# Editing a nanobody against Haloarcula marismortui CitE1

The target is L-malyl-CoA/beta-methylmalyl-CoA lyase (citE1) from Haloarcula marismortui.

Target sequence: MTRLCRTFQTAPAAIPNDNSAKFLVSGLTSKGFQAPDWLVPDIEDGTAPSMKDEAVDNIIEHIPDHADDFAGDILPRVEWAYDDANARERGIEQVTRLAEAVGEELDGFVFPKVGRLDDVRDAAGVIADAERDAGLPEGTLEMAIILETAPGRSDLREICQYATDSRLSGLVFGPVDYTAELGGRTLDGERPRWDGLLEALSNETSAADIVAIGGPFDQLFHERAGVTYYNAEGYADQVAYEATIGIDGSWSLHPKQTEQANRIHMPTVEEMERDLHKIESFNEAKREGTGAVVVDGQMVDEATYKNFANTVKTVRAIDETHPAQTEAYYDDDLLARARDVELIFG

Starting nanobody, numbered sequentially: QVQLVESGGGMVQPGGSLRLSCAASGFTFSSYEMSWVRRAPGKGPEWVSTISSSGGSTSYADSVKGRFTISRDNAKNTLYLQMNSLKPEDTALYYCARGFEWYYSGKLRYGMDVWGQGTQVTVSS

Predicted structure:
């Protein structure tokens, strides 16, 4: 089963505004293609230091009002840092408070600035303790981490291997903090591209059958003559690149980015038509006793069949969570075929 | 479908008045800040005025302060711009725009994501 994670949308859980929960509630009530697969109420870098307690209060207040109508997963980002005991202490308190108050409505937590594997194990232990204290079944709350430290990068393989038997379900790249820790520089406004790291992230998470999520795109606007315009092309280019190298999802800072990333990560109509045709042709041939068939000049056997099956599994995962999206994106006949086709090899 | 449809433009002599309307549909109007933006011949867009979602807070470009009044009727999903003491330099295509907000790097930022087709205002002697 494919883990659904096209979009990782952070939303500040508190802002300095009369309606401090504005962006949290906007995320929780998002519709259509603006609905993220993962909503991340952000207590950490998205919320000012003086407002961390208010951010937790806002999550506790608003999650119960909206969680039943929110189709995706909800994973708050708490405070943490491998090298800062005070940040770890605040994170422990935040996980504990949130699990107790709204743990039945949450799907897990995101831990930033993790260190080596032992630090990741410590973070997982914090969740486990909070589950027990809140009376939640073991494993109710999953964990995602942000890969943004030198020690974390050094243990990337070990961390992913740990995930195969743990609550760790995803790794997210944090380029700004990573660059800063390495002593990297932003020259003339140009940020480092970490293509090699992204490729390693894609590889190691795939080997562990967990999800990889790219870093944020913070060039959000064009400004001209006193009018501010959304930078759609820049974000689309980053998301497309992430998809081509096997990154499963994209970081979103706003529902407009979520809409773009959700659409770009959808299998295209052409891909669906092609892959369904090959699956259907192979299934018919298998019923007639042949083990491989040439379809449109390509040999379809068990190994290549699984590639085509991944397209259908991805669409089914999206359809199960967000049927309004699949129904708007695919015509009725194509979607019915995707829903109904037998997947002989998984 | 999110739609914004402006009306009420026309020709007027200097010193005259006009009232523009913008009918909104396809979204929860009362949840959004709304703006008027204008584009004079041969020039880029210029922000004119913004009103908060409740209508309790308004702001204006210096060039129109004291002469223009933005208002909204959330029950009718309608945005208005009352333009008094019109000048030839107010001649432009006037657009209704839906605001969106973005919290980024500790700052609340504003942009516009949906526009109407515009209504022409011509002030000529």
């Amino acid at each position: 089963m494919t883990r659904l994670c096209r979009t990782f949308q952070t939303a500040p859980a508190a802002i300095p505004n009369d309606n401090s929960a504005k962006f949290l509630v906007s995320g929780l009530t998002s519709k259509g293609f603006q609905a993220p697969d993962w909503l991340v109420p952000d207590i950490e870098d998205g919320t000012a230091p003086s407002m961390k307690d208010e951010a937790v209060d806002n999550i506790i207040e608003h999650i119960p009002d909206h969680a039943d109508d929110f189709a995706g997963d909800i994973l708050p980002r708490v405070e943490w840092a491998y090298d800062d005991a005070n940040a770890r202490e605040r994170g422990i308190e935040q996980v504990t408070r949130l699990a107790e108050a709204v743990g039945e409505e949450l799907d897990g937590f995101v831990f930033p600035k993790v260190g080596r594997l032992d630090d990741v194990r410590d973070a997982a232990g914090v969740i486990a303790d909070a589950e027990r204290d809140a009376g939640l079944p073991e494993g109710t709350l999953e964990m995602a981490i942000i890969l943004e430290t030198a020690p974390g990068r050094s243990d990337l393989r070990e961390i992913c291997q740990y995930a195969t038997d743990s609550r760790l379900s995803g790794l997210v790249f944090g380029p700004v903090d990573y660059t800063a820790e390495l002593g990297g520089r932003t020259l003339d406004g140009e940020r480092p591209r970490w293509d090699g790291l992204l490729e390693a992230l894609s590889n190691e998470t795939s080997a562990a059958d967990i999800v990889a999520i790219g870093g944020p795109f913070d060039q959000l606007f064009h400004e001209r003559a006193g009018v501010t315009y959304y930078n759609a092309e820049g974000y689309a280019d980053q998301v497309a690149y992430e998809a081509t190298i096997g990154i499963d999802g994209s970081w979103s800072l706003h529902p407009k980015q979520t809409e773009q990333a959700n659409r770009i990560h959808m299998p295209t109509v052409e891909e669906m038509e092609r892959d369904l045709h090959k699956i259907e042709s192979f299934n018919e041939a298998k019923r007639e006793g042949t083990g491989a068939v040439v379809v449109d000049g390509q040999m379809v056997d068990e190994a290549t069949y699984k590639n085509f099956a991944n397209t259908v599994k991805t669409v089914r995962a999206i359809d199960e969570t967000h049927p309004a999206q699949t129904e708007a994106y695919y015509d009725d006949d194509l979607l019915a075929r995707a829903r109904d086709v037998e997947l002989i090899f998984g | 479908q999110v739609q914004l449809v402006e009306s009420g433009g026309g020709m007027v002599q200097p010193g005259g008045s006009l009232r523009l309307s913008c009918a909104a549909s396809g979204f929860t109007f009362s949840s959004y800040e709304m703006s008027w933006v204008r584009r004079a011949p041969g020039k880029g867009p210029e922000w004119v005025s913004t009103i908060s979602s409740s209508g309790g807070s308004t702001s204006y470009a210096d060039s129109v302060k004291g002469r223009f009044t933005i208002s909204r009727d959330n029950a009718k999903n309608t945005l208005y711009l009352q333009m008094n003491s019109l000048k030839p330099e107010d001649t432009a295509l006037y657009y209704c725009a839906r605001g969106f907000e973005w919290y980024y790097s500790g700052k609340l930022r504003y942009g516009m994501d949906v526009w109407g087709q515009g209504t022409q205002v011509t002030v000529s002697s």

All structures and binding outcomes here are computed predictions, not measurements.

## Round 1: W102L

Problem: The binder's Trp102, in CDR3, rests against the target's Leu220, Phe221, Tyr230 and His254. Does W102L bind more tightly or more loosely than the reference (the best design so far)?

Solution: Far more tightly, in the prediction, and it becomes the reference. Leu102 keeps only the Leu220 and His254 contacts, suggesting that a smaller hydrophobic side chain fits here more comfortably.

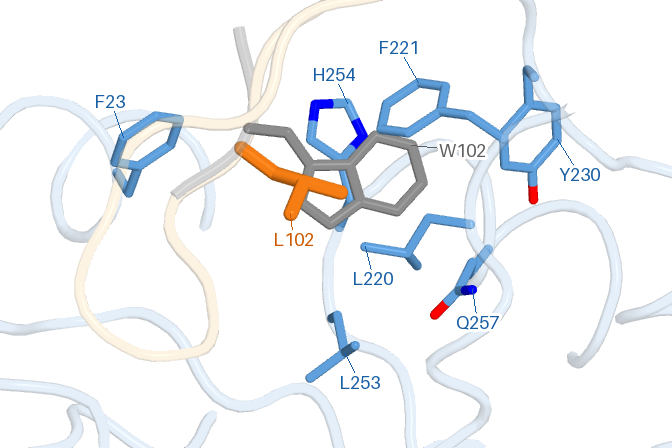
W102L near target Leu220, Phe221, Tyr230 and His254, with the old side chain gray, the new one orange and target residues blue. Throughout, dashed lines are the polar contacts of just the one model drawn; the text follows the consensus of the predictions, so the two can differ.

## Round 2: L102T/S105R/K107T

Problem: In CDR3, Leu102 touches target Leu220 and His254, while Ser105 and Lys107 have no lasting partner. How would you characterise the outcome of L102T/S105R/K107T?

Solution: Impaired predicted binding; the reference stays. Thr102 keeps both neighbours, Arg105 reaches target Val176, and Thr107 remains free. Polar threonine may suit this patch less than leucine, but its effect is not isolated.

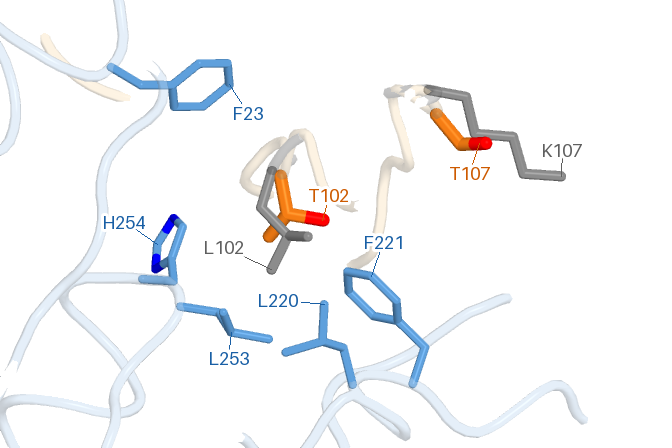
L102T/K107T, with target Leu220, Phe221 and His254.

## Round 3: L102E/Y103L/Y104R/M112L

Problem: Next to the binder's Leu102, Tyr103 meets target Pro12, Ile15, Pro16 and Phe23, and Tyr104 meets target Asp218, Leu220 and Leu253. Binder Met112 pairs its backbone with target Thr228 and Tyr230. Is L102E/Y103L/Y104R/M112L worth synthesizing for tighter binding?

Solution: No, predicted binding is far worse, and the reference stays. No reliable pose emerges. Adding charges beside target Leu220 while removing aromatic rings may spoil the packing, though no single edit can be blamed.

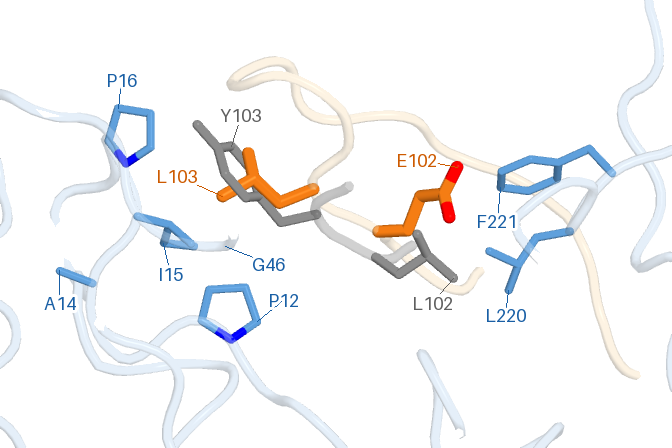
L102E/Y103L, with target Pro12, Ile15, Pro16 and Leu220.

## Round 4: F100N/D113Q

Problem: In CDR3, Phe100 lies against target Phe221, Tyr230, His254 and Lys256, and Asp113 also touches that lysine. Is the effect of F100N/D113Q on affinity positive, negative or null?

Solution: Strongly negative, as modelled, so both edits are dropped. The binder cannot be placed with confidence. Losing a ring among aromatic neighbours, a negative charge beside lysine, or both could explain this.

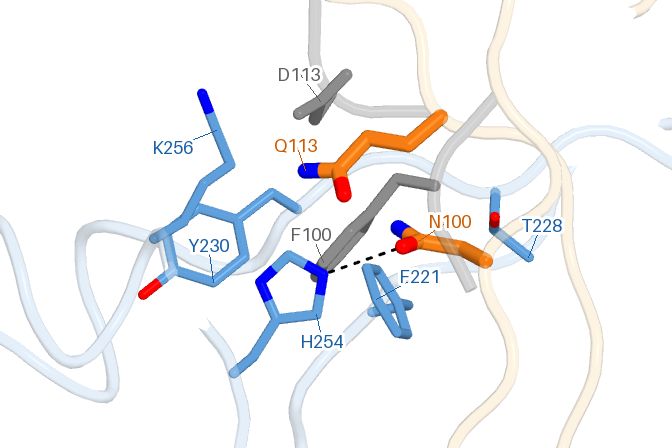
F100N/D113Q, with target Phe221, Tyr230, His254 and Lys256.

## Round 5: E101T/L102I

Problem: The binder's Glu101 makes a salt bridge to target Lys22 and a backbone hydrogen bond to target His254, which binder Leu102 also touches. Your call on E101T/L102I: keep, cut or indifferent?

Solution: Indifferent; predicted binding is about flat, and the reference stays. Thr101 retains the hydrogen bond, and Ile102 adds target Phe221. The lost salt bridge may be dispensable, or offset by gains such as one between binder Arg109 and target Glu223.

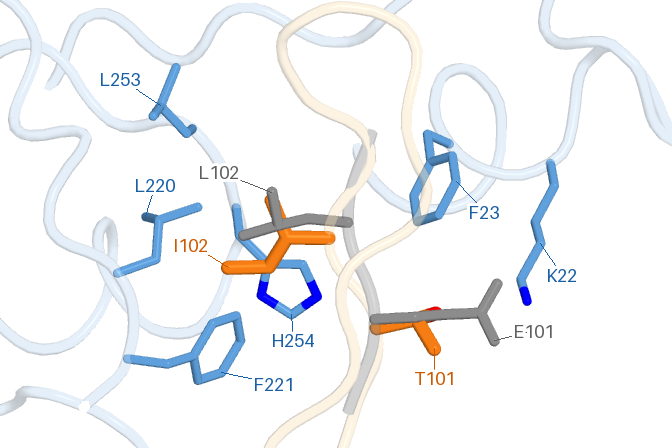
E101T/L102I, with target Lys22, Leu220, Phe221 and His254.

## Round 6: F100W/E101K/L102T/K107T

Problem: Binder Phe100 and Leu102 flank target His254, binder Glu101 pairs with target Lys22, and binder Lys107 is free. Is F100W/E101K/L102T/K107T favourable or unfavourable?

Solution: Slightly favourable in the prediction, and it becomes the reference. The pose shifts: Trp100 spans target Phe23, Leu220, Phe221 and His254, while Lys101 and Thr102 only graze the target and Thr107 stays free. Binder Ser31 gains backbone hydrogen bonds to target Asn17 and Lys22. The larger ring may take over packing from position 102, though the edits share the credit.

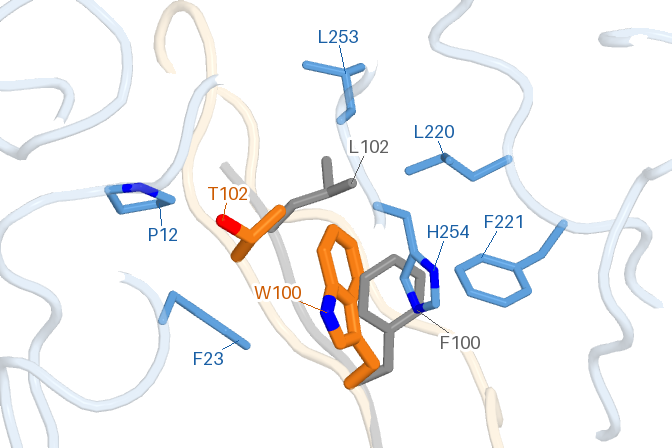
F100W/L102T, with the old binder laid onto the new pose, near target Phe23, Leu220, Phe221 and His254.

## Round 7: Y32W/S71A/S105R

Problem: CDR1's Tyr32 touches target Lys22, framework Ser71 has no partner, and CDR3's Ser105 pairs its backbone with target Asp45. Does Y32W/S71A/S105R bind more tightly or more loosely?

Solution: Neither; it is predicted to bind about as well, and the reference stays. Arg105 adds salt bridges to target Asp45 and Asp177, Trp32 adds target Phe23, and Ala71 stays free. Binder Arg109 loses its bridge to target Asp218, perhaps offsetting these gains.

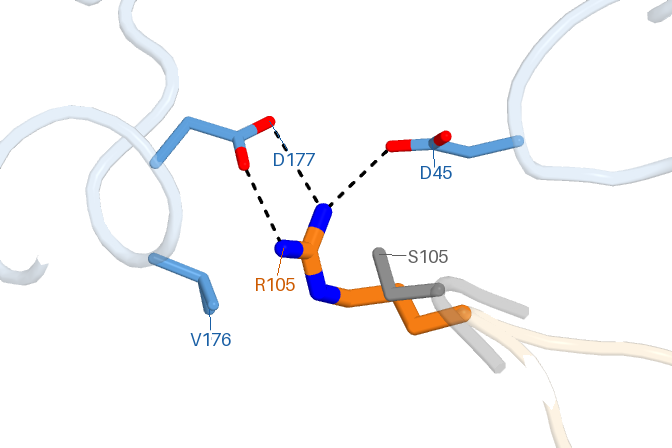
S105R, with target Asp45, Val176 and Asp177.

## Round 8: W100F/Y104W

Problem: Binder Trp100 spans target Phe23, Leu220, Phe221 and His254, and binder Tyr104 touches target Asp45 and Leu253. How would you characterise W100F/Y104W?

Solution: Greatly impaired predicted binding; the reference stays. The pose shifts, Phe100 returns to its original neighbours, and Trp104 meets target Pro216, Asp218 and Leu253. Binder Ser31 loses its hydrogen bonds. Trp100 may be what holds the reference pose, although Y104W could also contribute to the loss.

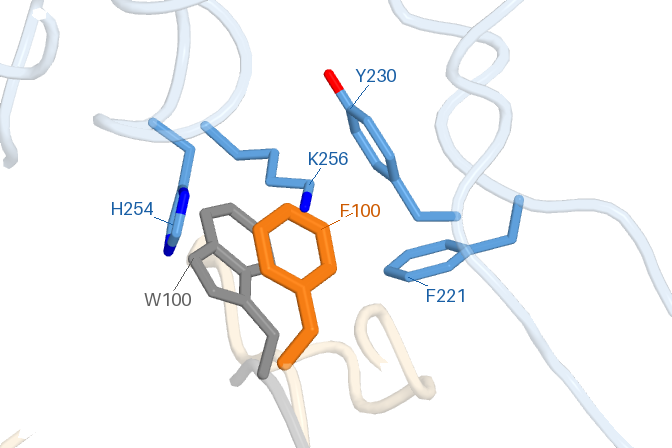
W100F, with the old binder laid onto the new pose, near target Phe221, Tyr230, His254 and Lys256.

## Round 9: S54R/S105R/L108Y

Problem: CDR2's Ser54 and CDR3's Leu108 lack stable contacts, and binder Ser105 hydrogen-bonds to the backbone of target Asp45. Is S54R/S105R/L108Y worth synthesizing for tighter binding?

Solution: Yes, likely: predicted binding improves, and it becomes the reference. Arg54 forms a salt bridge with target Asp18, Arg105 with target Asp45 and Asp177, and Tyr108 leans on target Pro16. Since S105R brings no net gain in round 7's combination, the extra charge pair or the ring against proline may make the difference.

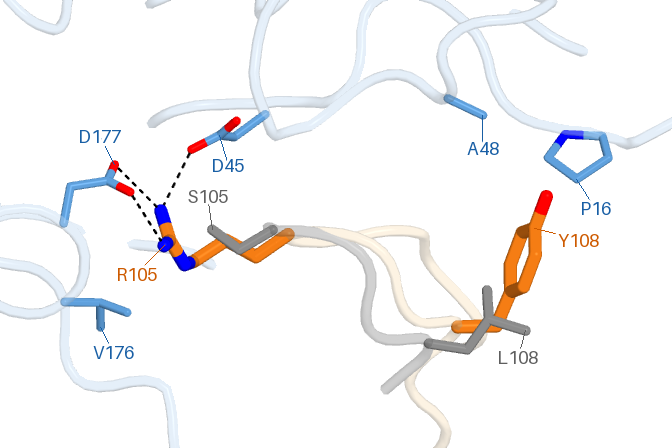
S105R/L108Y, with target Pro16, Asp45, Val176 and Asp177.

## Round 10: S31R/S59Y

Problem: CDR1's Ser31 has a backbone hydrogen bond to target Lys22, and CDR2's Ser59 has no partner. Is the effect of S31R/S59Y on affinity positive, negative or null?

Solution: Strongly negative, as computed, so both edits are dropped. Arg31 keeps that bond and adds a hydrogen bond to target Asn17 and a salt bridge to target Asp18; Tyr59 stays free. Binder Met112 loses target Val227, but the contacts do not explain so large a drop.

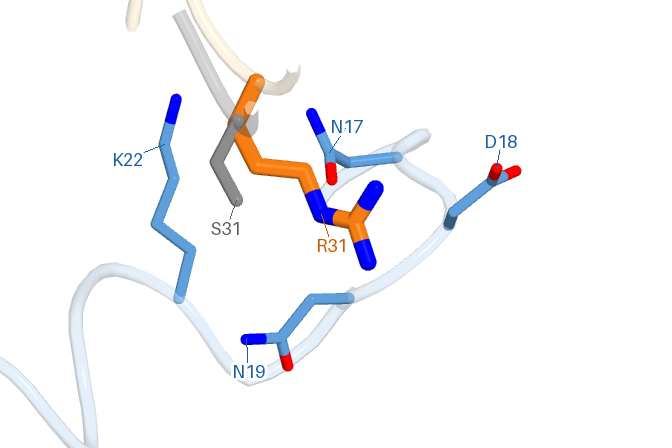
S31R, with target Asn17, Asp18, Asn19 and Lys22.

## Round 11: S31Y/Y104L

Problem: Binder Ser31 bonds to target Lys22, and binder Tyr104 now lies against target Asp218 and Leu253. Keep, cut or indifferent for S31Y/Y104L?

Solution: Cut; predicted binding worsens slightly. Tyr31 keeps the backbone bond and rests on target Asn19 and Lys22, but binder Tyr32 loses that lysine. Leu104 retains only Leu253. Either crowding in CDR1 or leucine's shorter reach could be responsible.

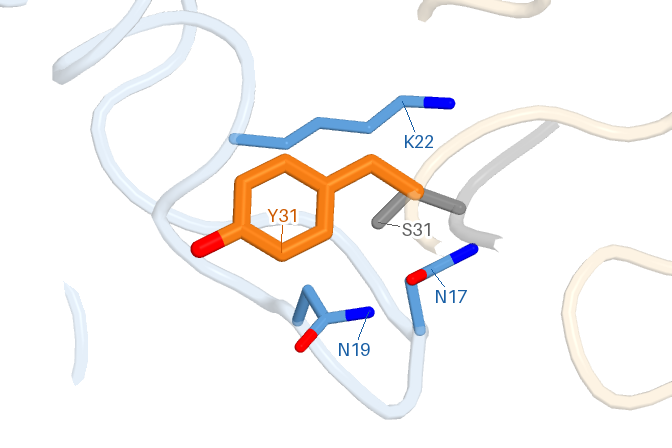
S31Y, with target Asn17, Asn19 and Lys22.

## Round 12: S31R/S53E

Problem: Binder Ser31 bonds to target Lys22, while CDR2's Ser53 makes no lasting contact. Is S31R/S53E favourable or unfavourable?

Solution: Unfavourable in the prediction; the reference stays. Arg31 keeps the backbone bond and lies along Lys22, and Glu53 just brushes target Asn17. Every design with a larger residue at position 31 fares worse, hinting that bulk is unwelcome, although each carries another edit.

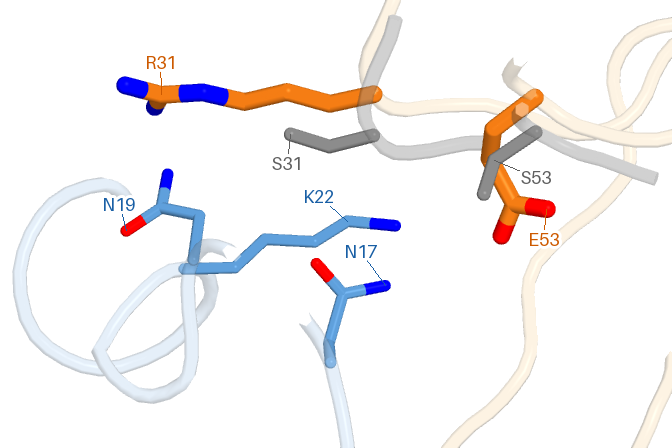
S31R/S53E, with target Asn17, Asn19 and Lys22.

## Round 13: P45R

Problem: The binder's framework Pro45 touches target Val227. Does P45R bind more tightly or more loosely?

Solution: Neither; modelled binding is about the same, and the reference stays. Arg45 keeps Val227 and adds target Tyr229. Arginine's long carbon stem may stand in for proline's ring.

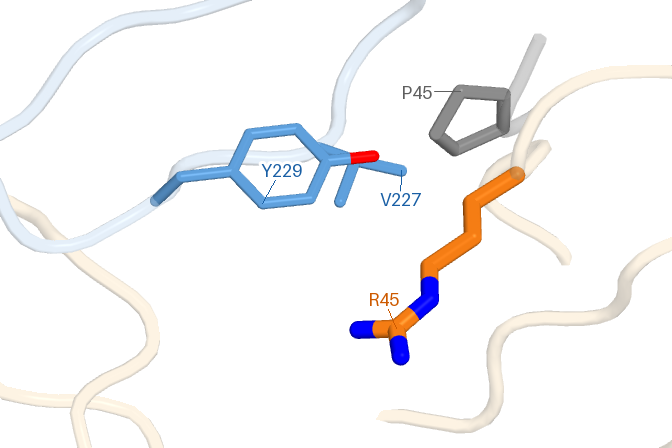
P45R, with target Val227 and Tyr229.

## Round 14: Y32W/W100F

Problem: Binder Tyr32 touches target Lys22, and binder Trp100 spans target Phe23, Leu220, Phe221 and His254. How would you characterise Y32W/W100F?

Solution: Greatly impaired predicted binding; the reference stays. The pose shifts, Phe100 regains its original neighbours, and Trp32 has no stable partner. Binder Ser31 and Arg54 lose their bonds to target Lys22 and Asp18, respectively. Y32W is tolerated in round 7's combination, whereas W100F also accompanies round 8's large loss, making it the likelier cause.

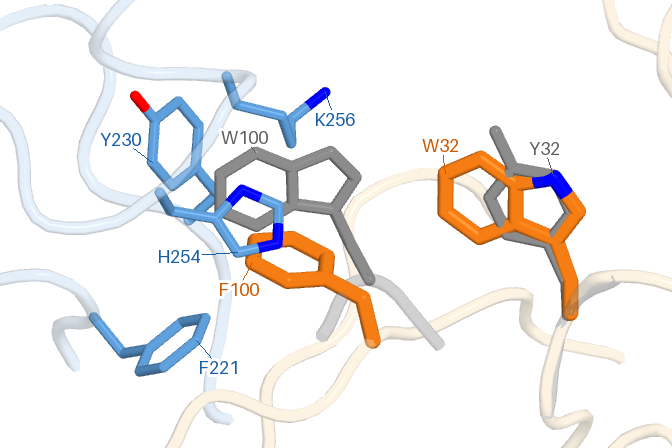
Y32W/W100F, with the old binder laid onto the new pose, near target Phe221, Tyr230, His254 and Lys256.

## The overall best

Round 9's design is the best, with far better predicted binding than the start. It carries S54R/F100W/E101K/W102T/S105R/K107T/L108Y.

Final sequence: QVQLVESGGGMVQPGGSLRLSCAASGFTFSSYEMSWVRRAPGKGPEWVSTISSRGGSTSYADSVKGRFTISRDNAKNTLYLQMNSLKPEDTALYYCARGWKTYYRGTYRYGMDVWGQGTQVTVSS

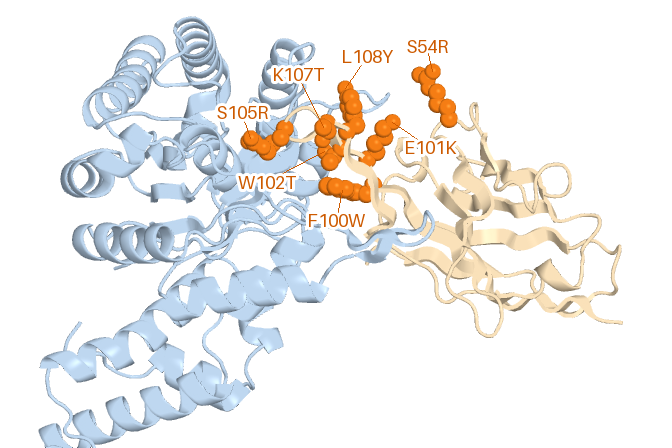
The final complex, with the target pale blue, the binder pale orange and side chains that differ from the start as orange spheres.

## What this target wants

The predictions favor an interface led by CDR3, with tryptophan at binder position 100 among target Phe23, Leu220, Phe221 and His254. At binder position 102 they favor something smaller than tryptophan: leucine gives the only isolated gain, and threonine is tolerated alongside Trp100.

Around this core, the favored combination places binder Arg54 against target Asp18, binder Arg105 against target Asp45 and Asp177, and binder Tyr108 on target Pro16. It retains the binder's Tyr103, Tyr104, Arg109 and Asp113, while its nonpolar Val37, Pro45, Met112 and Trp115 surround target Val227.

On evidence from combined edits, the predictions argue against shrinking binder position 100, enlarging Ser31, replacing Tyr104, or putting charges at positions 102 and 104. Extra contacts alone do not guarantee better predicted binding.